# Nanobody contacts on a Verrucomicrobiales N-acetyltransferase

This site on UDP-N-acetylbacillosamine N-acetyltransferase from Verrucomicrobiales mixes nonpolar patches with charges of both signs. A binder has to cover a helix and its neighbouring loops while accommodating the arginines and glutamates among them. Nothing was measured experimentally; all structures and binding effects here were computational predictions.

Target sequence, possibly one domain of the enzyme: MKTVLIGAGGHGRVLMEALLPVRFDAILDSHPGLEKVFGVPVIGGDDKLAQLAGLGFTHFVIGVGSARCCTLRARLFREALAAGLQPLTITHATAWTSPSSEIAAGCQFLPRAVVHTRARLEANVLVNTAAVVEHDCHIGAHSHIATGALICGNVMIGESCHIGAGAVIRQGLRLGSGCLVAAGAVVVKDVEDGQTVLGVPARPQND

Starting nanobody (VHH), 113 residues: QVQLVESGGGLVQPGRSLRLSCAASGYTFSYREMAWYRQAPGKQRELVASITSDGSTFYADSVKGRFTISRDNGKNTVYLQMNSLKPEDTAVYYCNVFHYNYWGQGTQVTVSS

Predicted structure:
């Protein structure tokens, strides 16, 4: 099994350290001048994805997080799948996922992440350091539950959402796809597709 | 538990069209990204096309402009319209819920003279 890490910025480096003794065989990263990270060679940018199966690669890990949107995470995930690679699900030793949860391919659970009873996480979901996804939540593909975010019970979050660090989503809410919840926001009402919300209580941003 | 049944494959001549169907059961279809994959002999399975719950689509470069993915949430069905078929499209085609590792039997598509 040969595994490529796609992106070696901050998130990618966190994954490399968090997953020891799991080793990556190569990195794809477009940053100029980057030749190695933690002893693992950088072999080119994203344009190399299509060639990797021919070089014996079978698996990939997305090393890109998000700050405001998850479009890049989603694009790279689909492109790697189209190249015939399979995603790895990554679970840090201190993270916990309930036995009754349903976890799709390529999710990432960083230190002290918690996923509770009957939660359903779609492909490529990132549950970052110390984030909590409570019981019966449904998290759409490619979404990022950022550091320390608290998703209360029975919440539905659409695809490609960024739930900012330290944000709180009240029980029973529905957030659409492509949403941005700012860091520290306390969401107490449903959020429509594509909306940005911020503050306590969170309100739509109209910029 | 998800159950996926692919159909619509067959033997066709180059340049012709086929429409694949995938009936899904055992989960909430309307909130899930659905995808078509294919696997040719001796190759790894690869994503061909996907469609999100709100209808946004992705296509592998090898099929852009020729294949169209669509879904009917009322029938819990996803489709792949394959036009201008080439011998290189010969494979077993699988539908999948994008986030599951379940794989059905697939449907064989053979494009040859």
């Amino acid at each position: 099994m040969k595994t490529v890490l796609i992106g070696a910025g901050g998130h990618g480096r966190v994954l490399m350290e968090a997953l020891l003794p799991v080793r990556f065989d190569a990195i794809l990263d477009s940053h100029p001048g980057l030749e190695k990270v933690f002893g693992v060679p950088v072999i080119g940018g994203d344009d190399k994805l299509a060639q990797l199966a021919g070089l014996g690669f079978t698996h990939f890990v997305i090393g890109v997080g998000s700050a405001r949107c998850c479009t890049l995470r989603a694009r790279l995930f689909r492109e790697a799948l189209a190249a015939g690679l399979q995603p790895l699900t990554i679970t840090h030793a201190t993270a916990w996922t309930s036995p009754s949860s349903e976890i799709a391919a390529g999710c990432q659970f960083l230190p002290r992440a918690v996923v509770h009873t009957r939660a359903r996480l779609e492909a490529n979901v990132l549950v970052n350091t110390a984030a909590v996804v409570e019981h019966d939540c449904h998290i759409g593909a490619h979404s990022h539950i950022a550091t320390g975010a608290l998703i209360c019970g029975n919440v539905m979050i659409g695809e490609s959402c960024h739930i900012g660090a330290g944000a709180v989503i009240r029980q029973g809410l529905r957030l659409g796809s492509g949403c941005l919840v700012a860091a520290g926001a306390v969401v107490v009402k449903d959020v429509e597709d594509g909306q940005t919300v911020l503050g306590v209580p969170a309100r739509p941003q109209n910029d | 538990q998800v159950q996926l049944v692919e159909s619509g494959g067959g033997l066709v001549q180059p340049g012709r069209s086929l429409r694949l169907s995938c009936a899904a059961s055992g989960y909430t279809f309307s909130y899930r990204e659905m995808a078509w994959y294919r696997q040719a002999p001796g190759k790894q399975r690869e994503l061909v096309a996907s469609i999100t719950s709100d209808g946004s689509t992705f296509y592998a470069d090898s099929v852009k402009g020729r294949f169209t993915i669509s879904r009917d949430n009322g029938k819990n069905t996803v489709y792949l319209q394959m036009n201008s078929l080439k011998p290189e499209d010969t494979a077993v085609y699988y539908c999948n819920v994008f986030h599951y590792n379940y794989w059905g039997q697939g449907t064989q598509v053979t494009v040859s003279s």

Numbering is sequential along each chain rather than by an antibody scheme. Each candidate was made from, and compared with, the working design, meaning the best so far. All replacements were in the binder.

## CDR2, the helix and Glu159

Candidate 1 carried F58I/Y100E. Binder Phe58 lay against Arg78, Glu79 and Ala82 of the target helix, while Tyr100 in CDR3 had no stable partner. Predicted binding was greatly reduced, and no reliable pose emerged. Isoleucine may have covered the helix less well, or the new glutamate may have been repelled by target Glu102; the pair did not separate these possibilities.

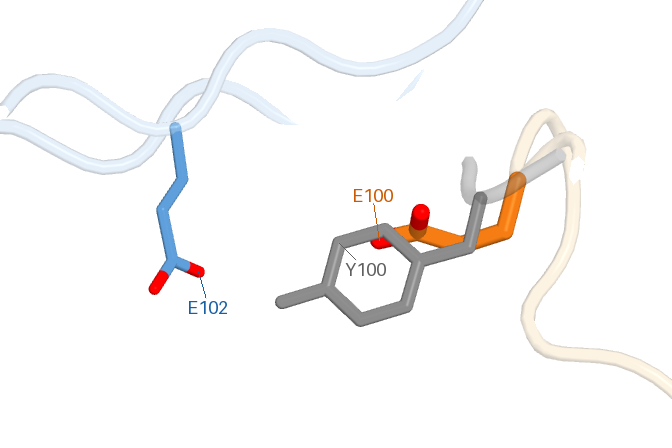
Y100E near target Glu102, overlaid on the earlier pose, with the old side chain gray, the new one orange and target residues blue. In every panel, a dashed line is a polar contact in that particular model; the description keeps to bonds found in a majority of the models.

Candidate 2 made the single replacement T52D, at a CDR2 threonine that rested on target Glu159. The modelled interface deteriorated sharply, leaving the nanobody's placement uncertain. Putting one carboxylate beside another was a plausible cause, though the changed shape could also have mattered.

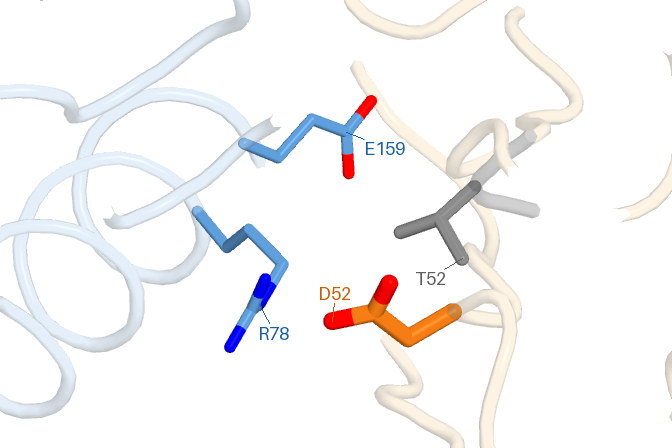
T52D with target Arg78 and Glu159.

In candidate 3, T52N/S53H changed the same threonine and the adjacent serine, which only grazed target Glu159. This was expected to hurt badly, and again the complex could not be modelled reliably. No acid had been added, so crowding by either larger side chain seemed a possible explanation.

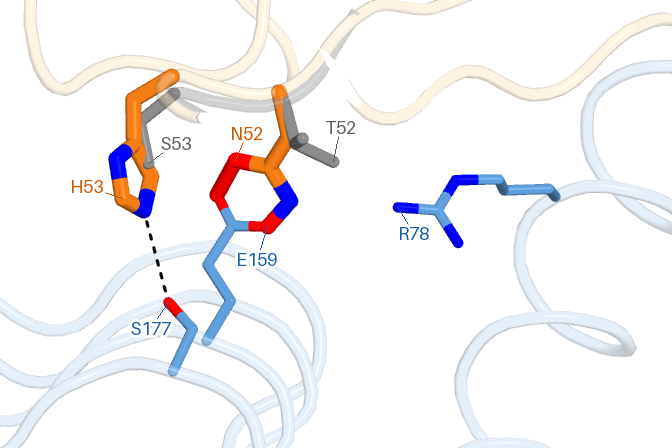
T52N/S53H with target Arg78, Glu159 and Ser177.

## CDR3 and the Glu122 region

Candidate 4 combined R32K/H99W. Binder Arg32 in CDR1 packed and formed a salt bridge with target Glu122, close to the like-charged Arg120. Binder His99 touched target Ala104 and Glu122, hydrogen-bonding to the latter. Predicted binding was reduced. Lys32 kept the salt bridge but not the packing, and Trp99 reached target Ala123 but lacked the hydrogen bond. Weaker engagement of Glu122 may have outweighed both that reach and a new hydrogen bond from binder Tyr27 to target Arg120.

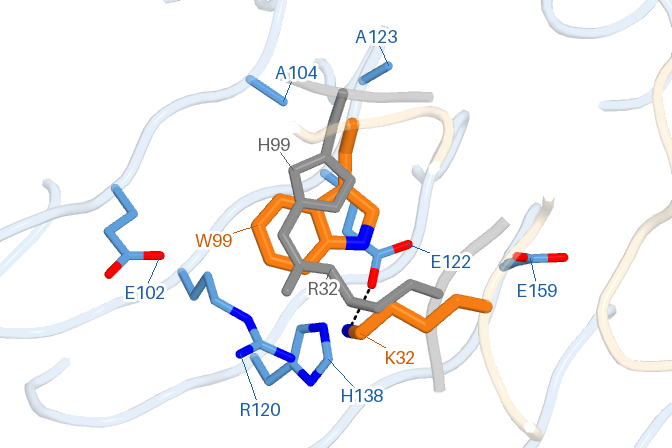
R32K/H99W with target Ala104, Arg120, Glu122 and Ala123.

Candidate 5 introduced F98L/Y100R. Binder Phe98 sat among target Phe77, Leu81, Ala123 and His142, whereas Tyr100 held no lasting contact. The modelled interface improved, and this became the working design. Leu98 kept the nonpolar partners but left His142, Arg100 brushed target Glu102, and binder His99 moved from Ala104 onto target Leu81, Pro87 and Ala105. A smaller hydrophobe may have let the loop settle, and a positive charge may have suited the nearby acids, but neither replacement was tested alone.

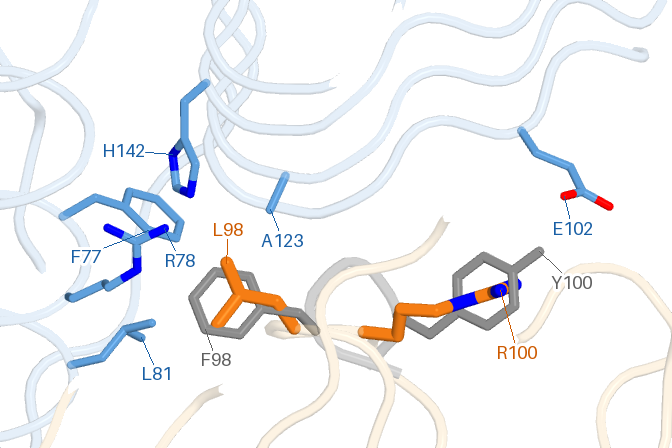
F98L/Y100R with target Phe77, Leu81, Glu102, Ala123 and His142.

## The helix face and its flanks

Candidate 6, F58N/L98V, altered both binder Phe58, on the target's Arg78, Glu79 and Ala82, and binder Leu98, on its Phe77, Leu81 and Ala123. Predicted binding fell steeply, with no dependable pose. Both side chains became smaller, which probably removed nonpolar cover from the helix.

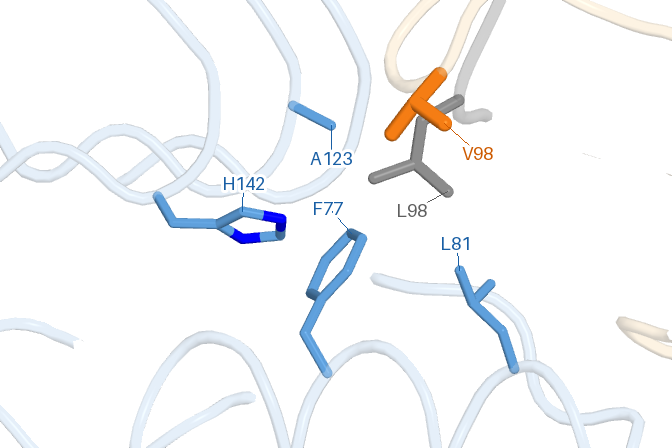
L98V, overlaid on the earlier pose, with target Phe77, Leu81, Ala123 and His142.

Candidate 7 placed F58S/L98N at the same two helix-packing positions. These replacements were also expected to hurt severely, and the binder found no well-defined position. Small polar groups are costly to bury without hydrogen-bond partners and were likely poor substitutes for phenylalanine and leucine.

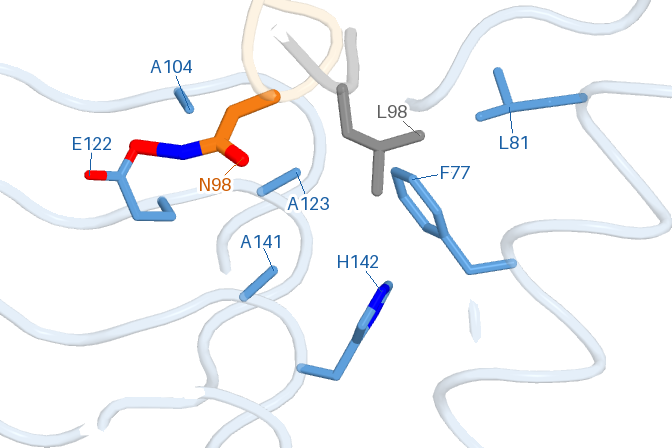
L98N with target Phe77, Leu81, Ala123 and His142.

Candidate 8 brought in tyrosines through T28Y/F58Y. Binder Thr28 had no regular contact, and Phe58 lay on its usual stretch of helix. The modelled interface deteriorated markedly. Tyr28 reached target Arg120, His138 and Met156, and binder Thr52 packed against Glu159, while Tyr58 kept target Arg78 and Ala82 but lost Glu79. The added hydroxyl may have displaced the ring, although the contacts did not explain so large a loss and Tyr28 could have contributed.

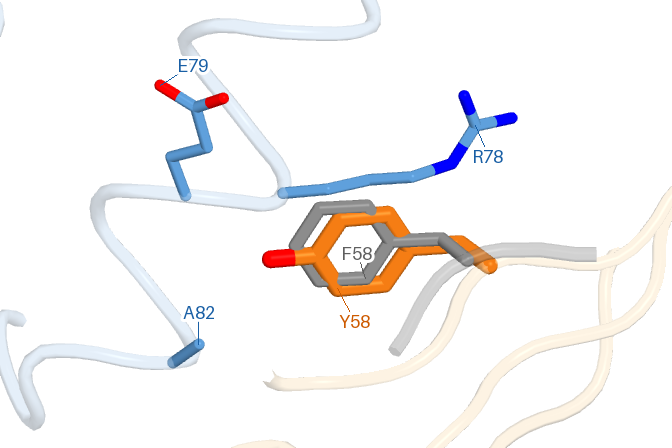
F58Y with target Arg78, Glu79 and Ala82.

With R32M/F58I, candidate 9 replaced the arginine paired with target Glu122 and the ring lying on the helix. Predicted binding was much reduced, and the pose became unreliable. Methionine has a long chain but cannot form a salt bridge, so the binder may have lost two anchors together.

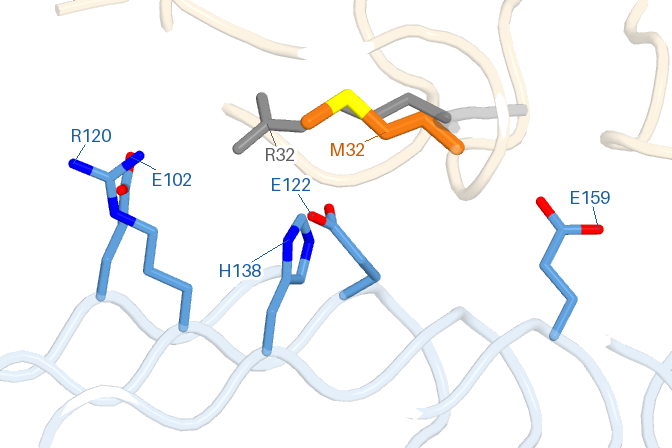
R32M with target Arg120 and Glu122.

Candidate 10 repeated T52D on the current working design, where the threonine only skimmed target Arg78 and Glu159. Once more the modelled interface deteriorated severely, with no trustworthy placement. The light contact evidently did not make this position tolerant, and any attraction to Arg78 seemed insufficient to compensate.

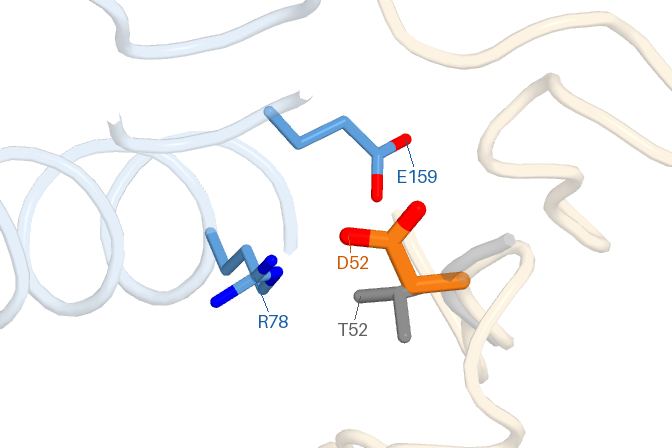
T52D, overlaid on the earlier pose, with target Arg78 and Glu159.

Candidate 11 used R32G/F58M, revisiting the salt bridge to target Glu122 and the packing on Arg78, Glu79 and Ala82. The pair was expected to hurt greatly and gave no credible pose. Glycine removed the charged side chain altogether, and flexible methionine may have been a poor stand-in for a flat ring. Their shares of the loss remained unknown.

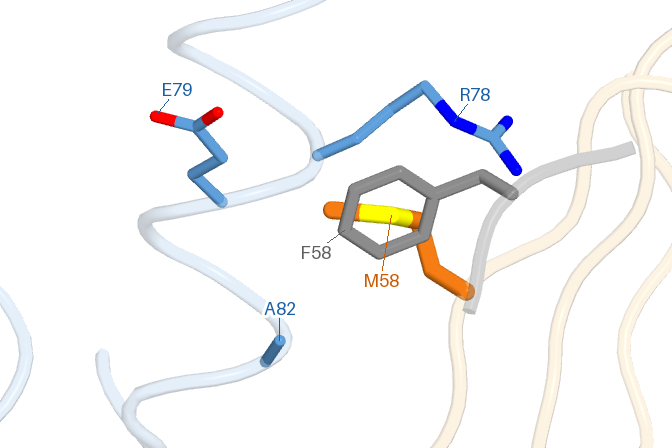
F58M with target Arg78, Glu79 and Ala82.

## CDR1, CDR2 and the Glu159 region

Candidate 12 carried F29I/D54S. Neither binder residue touched the target consistently in the working design, although Asp54 had been near target Glu159 and Asp193 at the start. Predicted binding improved, and both replacements were carried forward. Ile29 stayed out of contact, and Ser54 came just within reach of Glu159. Removing a negative charge near target acids was a reasonable explanation, but an indirect effect of Ile29 on CDR1 could not be excluded.

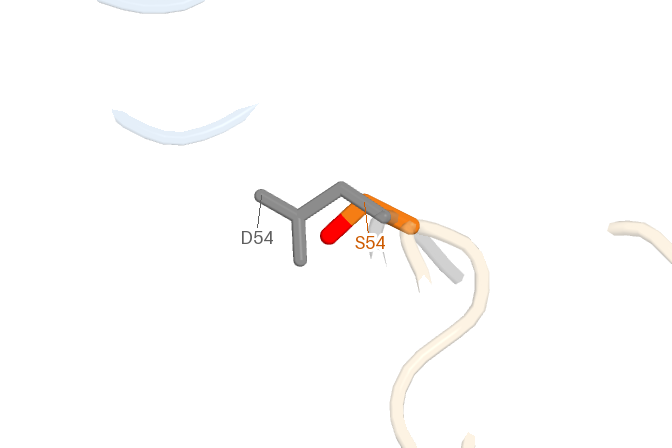
D54S, with no target residue close enough to be drawn.

Candidate 13 was Y31L/S53L. Binder Tyr31 rested on target His138, and Ser53 now hydrogen-bonded to target Glu159 through both backbone and side chain. The modelled interface deteriorated substantially. Leu31 scarcely reached His138, and Leu53 lay against Glu159 without hydrogen bonds. Trading polar partners for hydrocarbon beside a carboxylate was probably costly, as the lost ring may also have been.

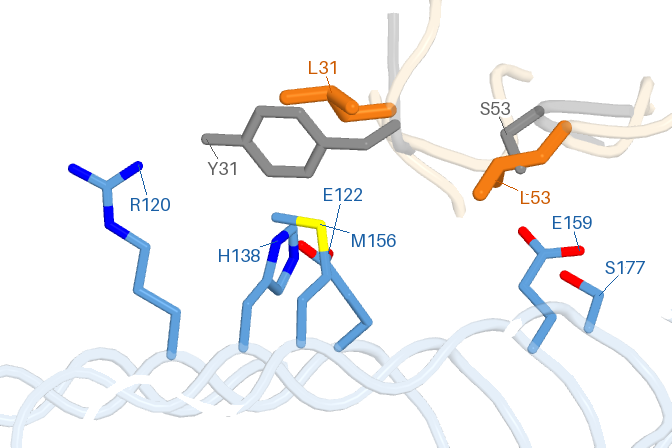
Y31L/S53L with target His138, Met156 and Glu159.

In candidate 14, T52L alone replaced the threonine lightly touching target Arg78 and Glu159. A large reduction in binding was predicted. Leu52 pressed on Glu159, and binder Tyr31 lost target His138. Together with the aspartate and asparagine candidates, this suggested a position that needed threonine's compact shape, since charge could not explain every loss.

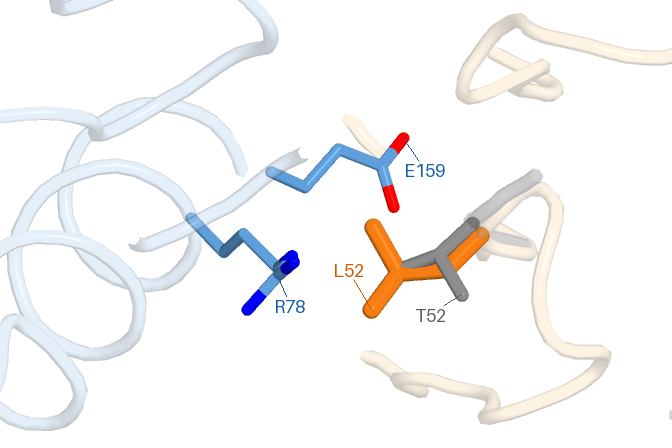
T52L with target Arg78 and Glu159.

Candidate 15 tested S53R, again at the serine hydrogen-bonded to target Glu159. The replacement was expected to hurt. Arg53 kept the backbone bond, hydrogen-bonded to target Ser177 and formed a salt bridge with Asp193, while binder Thr52 packed on Glu159. The side-chain bond to Glu159 disappeared, however, and exposed contacts from a flexible arginine may have been worth less than that short link.

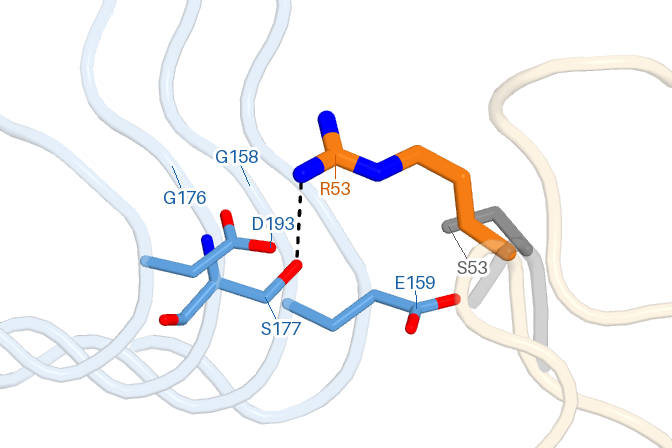
S53R with target Glu159, Ser177 and Asp193.

## The Ala105 loop and the edges of the site

Candidate 16 made H99G, removing a CDR3 side chain that lay on target Leu81, Pro87 and Ala105. Predicted binding improved greatly, and this became the working design. Gly99 formed a backbone-to-backbone hydrogen bond with Ala105. Binder Arg100 now packed on target Ala104, hydrogen-bonded to the backbone of Leu121 and made a salt bridge with Glu122. Glycine's small size and flexibility probably let the loop seat closely, outweighing the lost contacts of binder Tyr31 with target His138 and binder Leu98 with target Leu81.

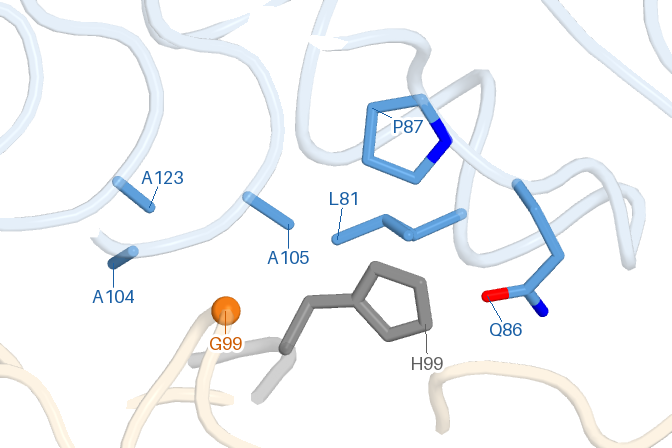
H99G with target Leu81, Pro87, Ala104 and Ala105.

Candidate 17, G99L, put a side chain on the residue whose backbone bonded to target Ala105. The modelled interface deteriorated heavily. Leu99 kept that bond and packed on target Pro87 and Ala105, but binder Arg100 lost Ala104 and the Leu121 backbone. This suggested that glycine's value lay largely in letting its neighbour fit.

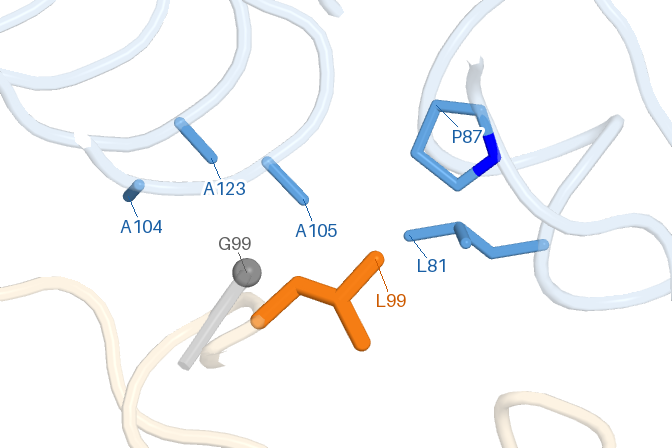
G99L with target Pro87, Ala104 and Ala105.

Candidate 18 joined Y31L/S50E. Binder Tyr31 by then lay on target Met156 and Arg174, and Ser50 made only glancing contact with target Arg78. Predicted binding was strongly reduced. Glu50 packed and formed a salt bridge with Arg78, and Leu31 shifted to target His138. Binder Glu33 gained packing on target Ala141 and Glu159 but lost its backbone hydrogen bond to Glu159, while binder Phe58 lost target Glu79 and Ala82. The new ion pair may have pulled the binder out of register, though losing the tyrosine could also have been responsible.

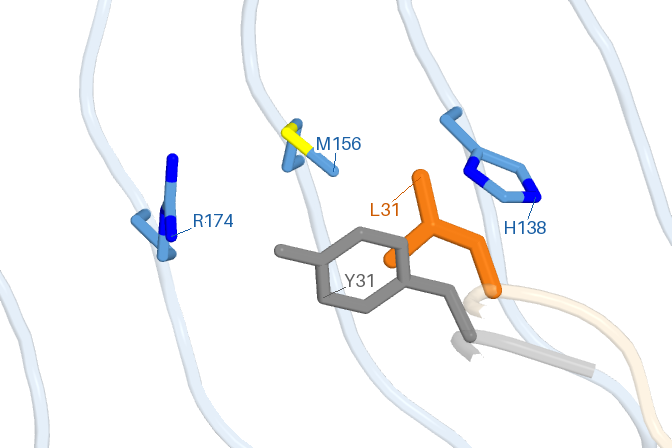
Y31L with target His138, Met156 and Arg174.

## The resulting interface

The best design overall was candidate 16, carrying F29I/D54S/F98L/H99G/Y100R. Its predicted binding was greatly improved over the start, and its interface was modelled with confidence.

Final sequence: QVQLVESGGGLVQPGRSLRLSCAASGYTISYREMAWYRQAPGKQRELVASITSSGSTFYADSVKGRFTISRDNGKNTVYLQMNSLKPEDTAVYYCNVLGRNYWGQGTQVTVSS

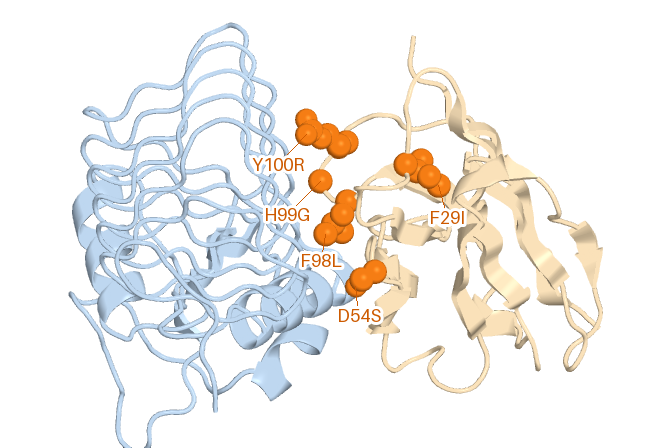
The whole final complex, with the target pale blue, the binder pale orange and side chains that differ from the start shown as orange spheres.

## What the target wanted from a binder

The predictions favored nonpolar cover on the helix: binder Phe58 on target Arg78, Glu79 and Ala82, framework Leu47 on Arg78, Leu81 and Ala82, and Leu98 on Phe77 and Ala123. Every candidate replacing Phe58 was predicted to bind far less well, although each carried a second replacement.

They also favored binder Arg32 and Arg100 at target Glu122, with glycine at binder position 99 to bring the backbone against target Ala105. That glycine gave the clearest gain from a single replacement. Binder Glu33, never varied, paired with target Arg78 and hydrogen-bonded to His142 and, through its backbone, Glu159. Near Glu159 the preferred binder residues were small and neutral, namely Thr52, Ser53 and, less certainly, Ser54. Binder Tyr31 on target Met156 and Arg174 also appeared worth keeping.

The predictions argued against bulk at binder positions 52, 53 and 99, an acid at 52, and small polar residues on the helix patches. Added packing or a new salt bridge was not expected to help when it displaced close contacts already in place.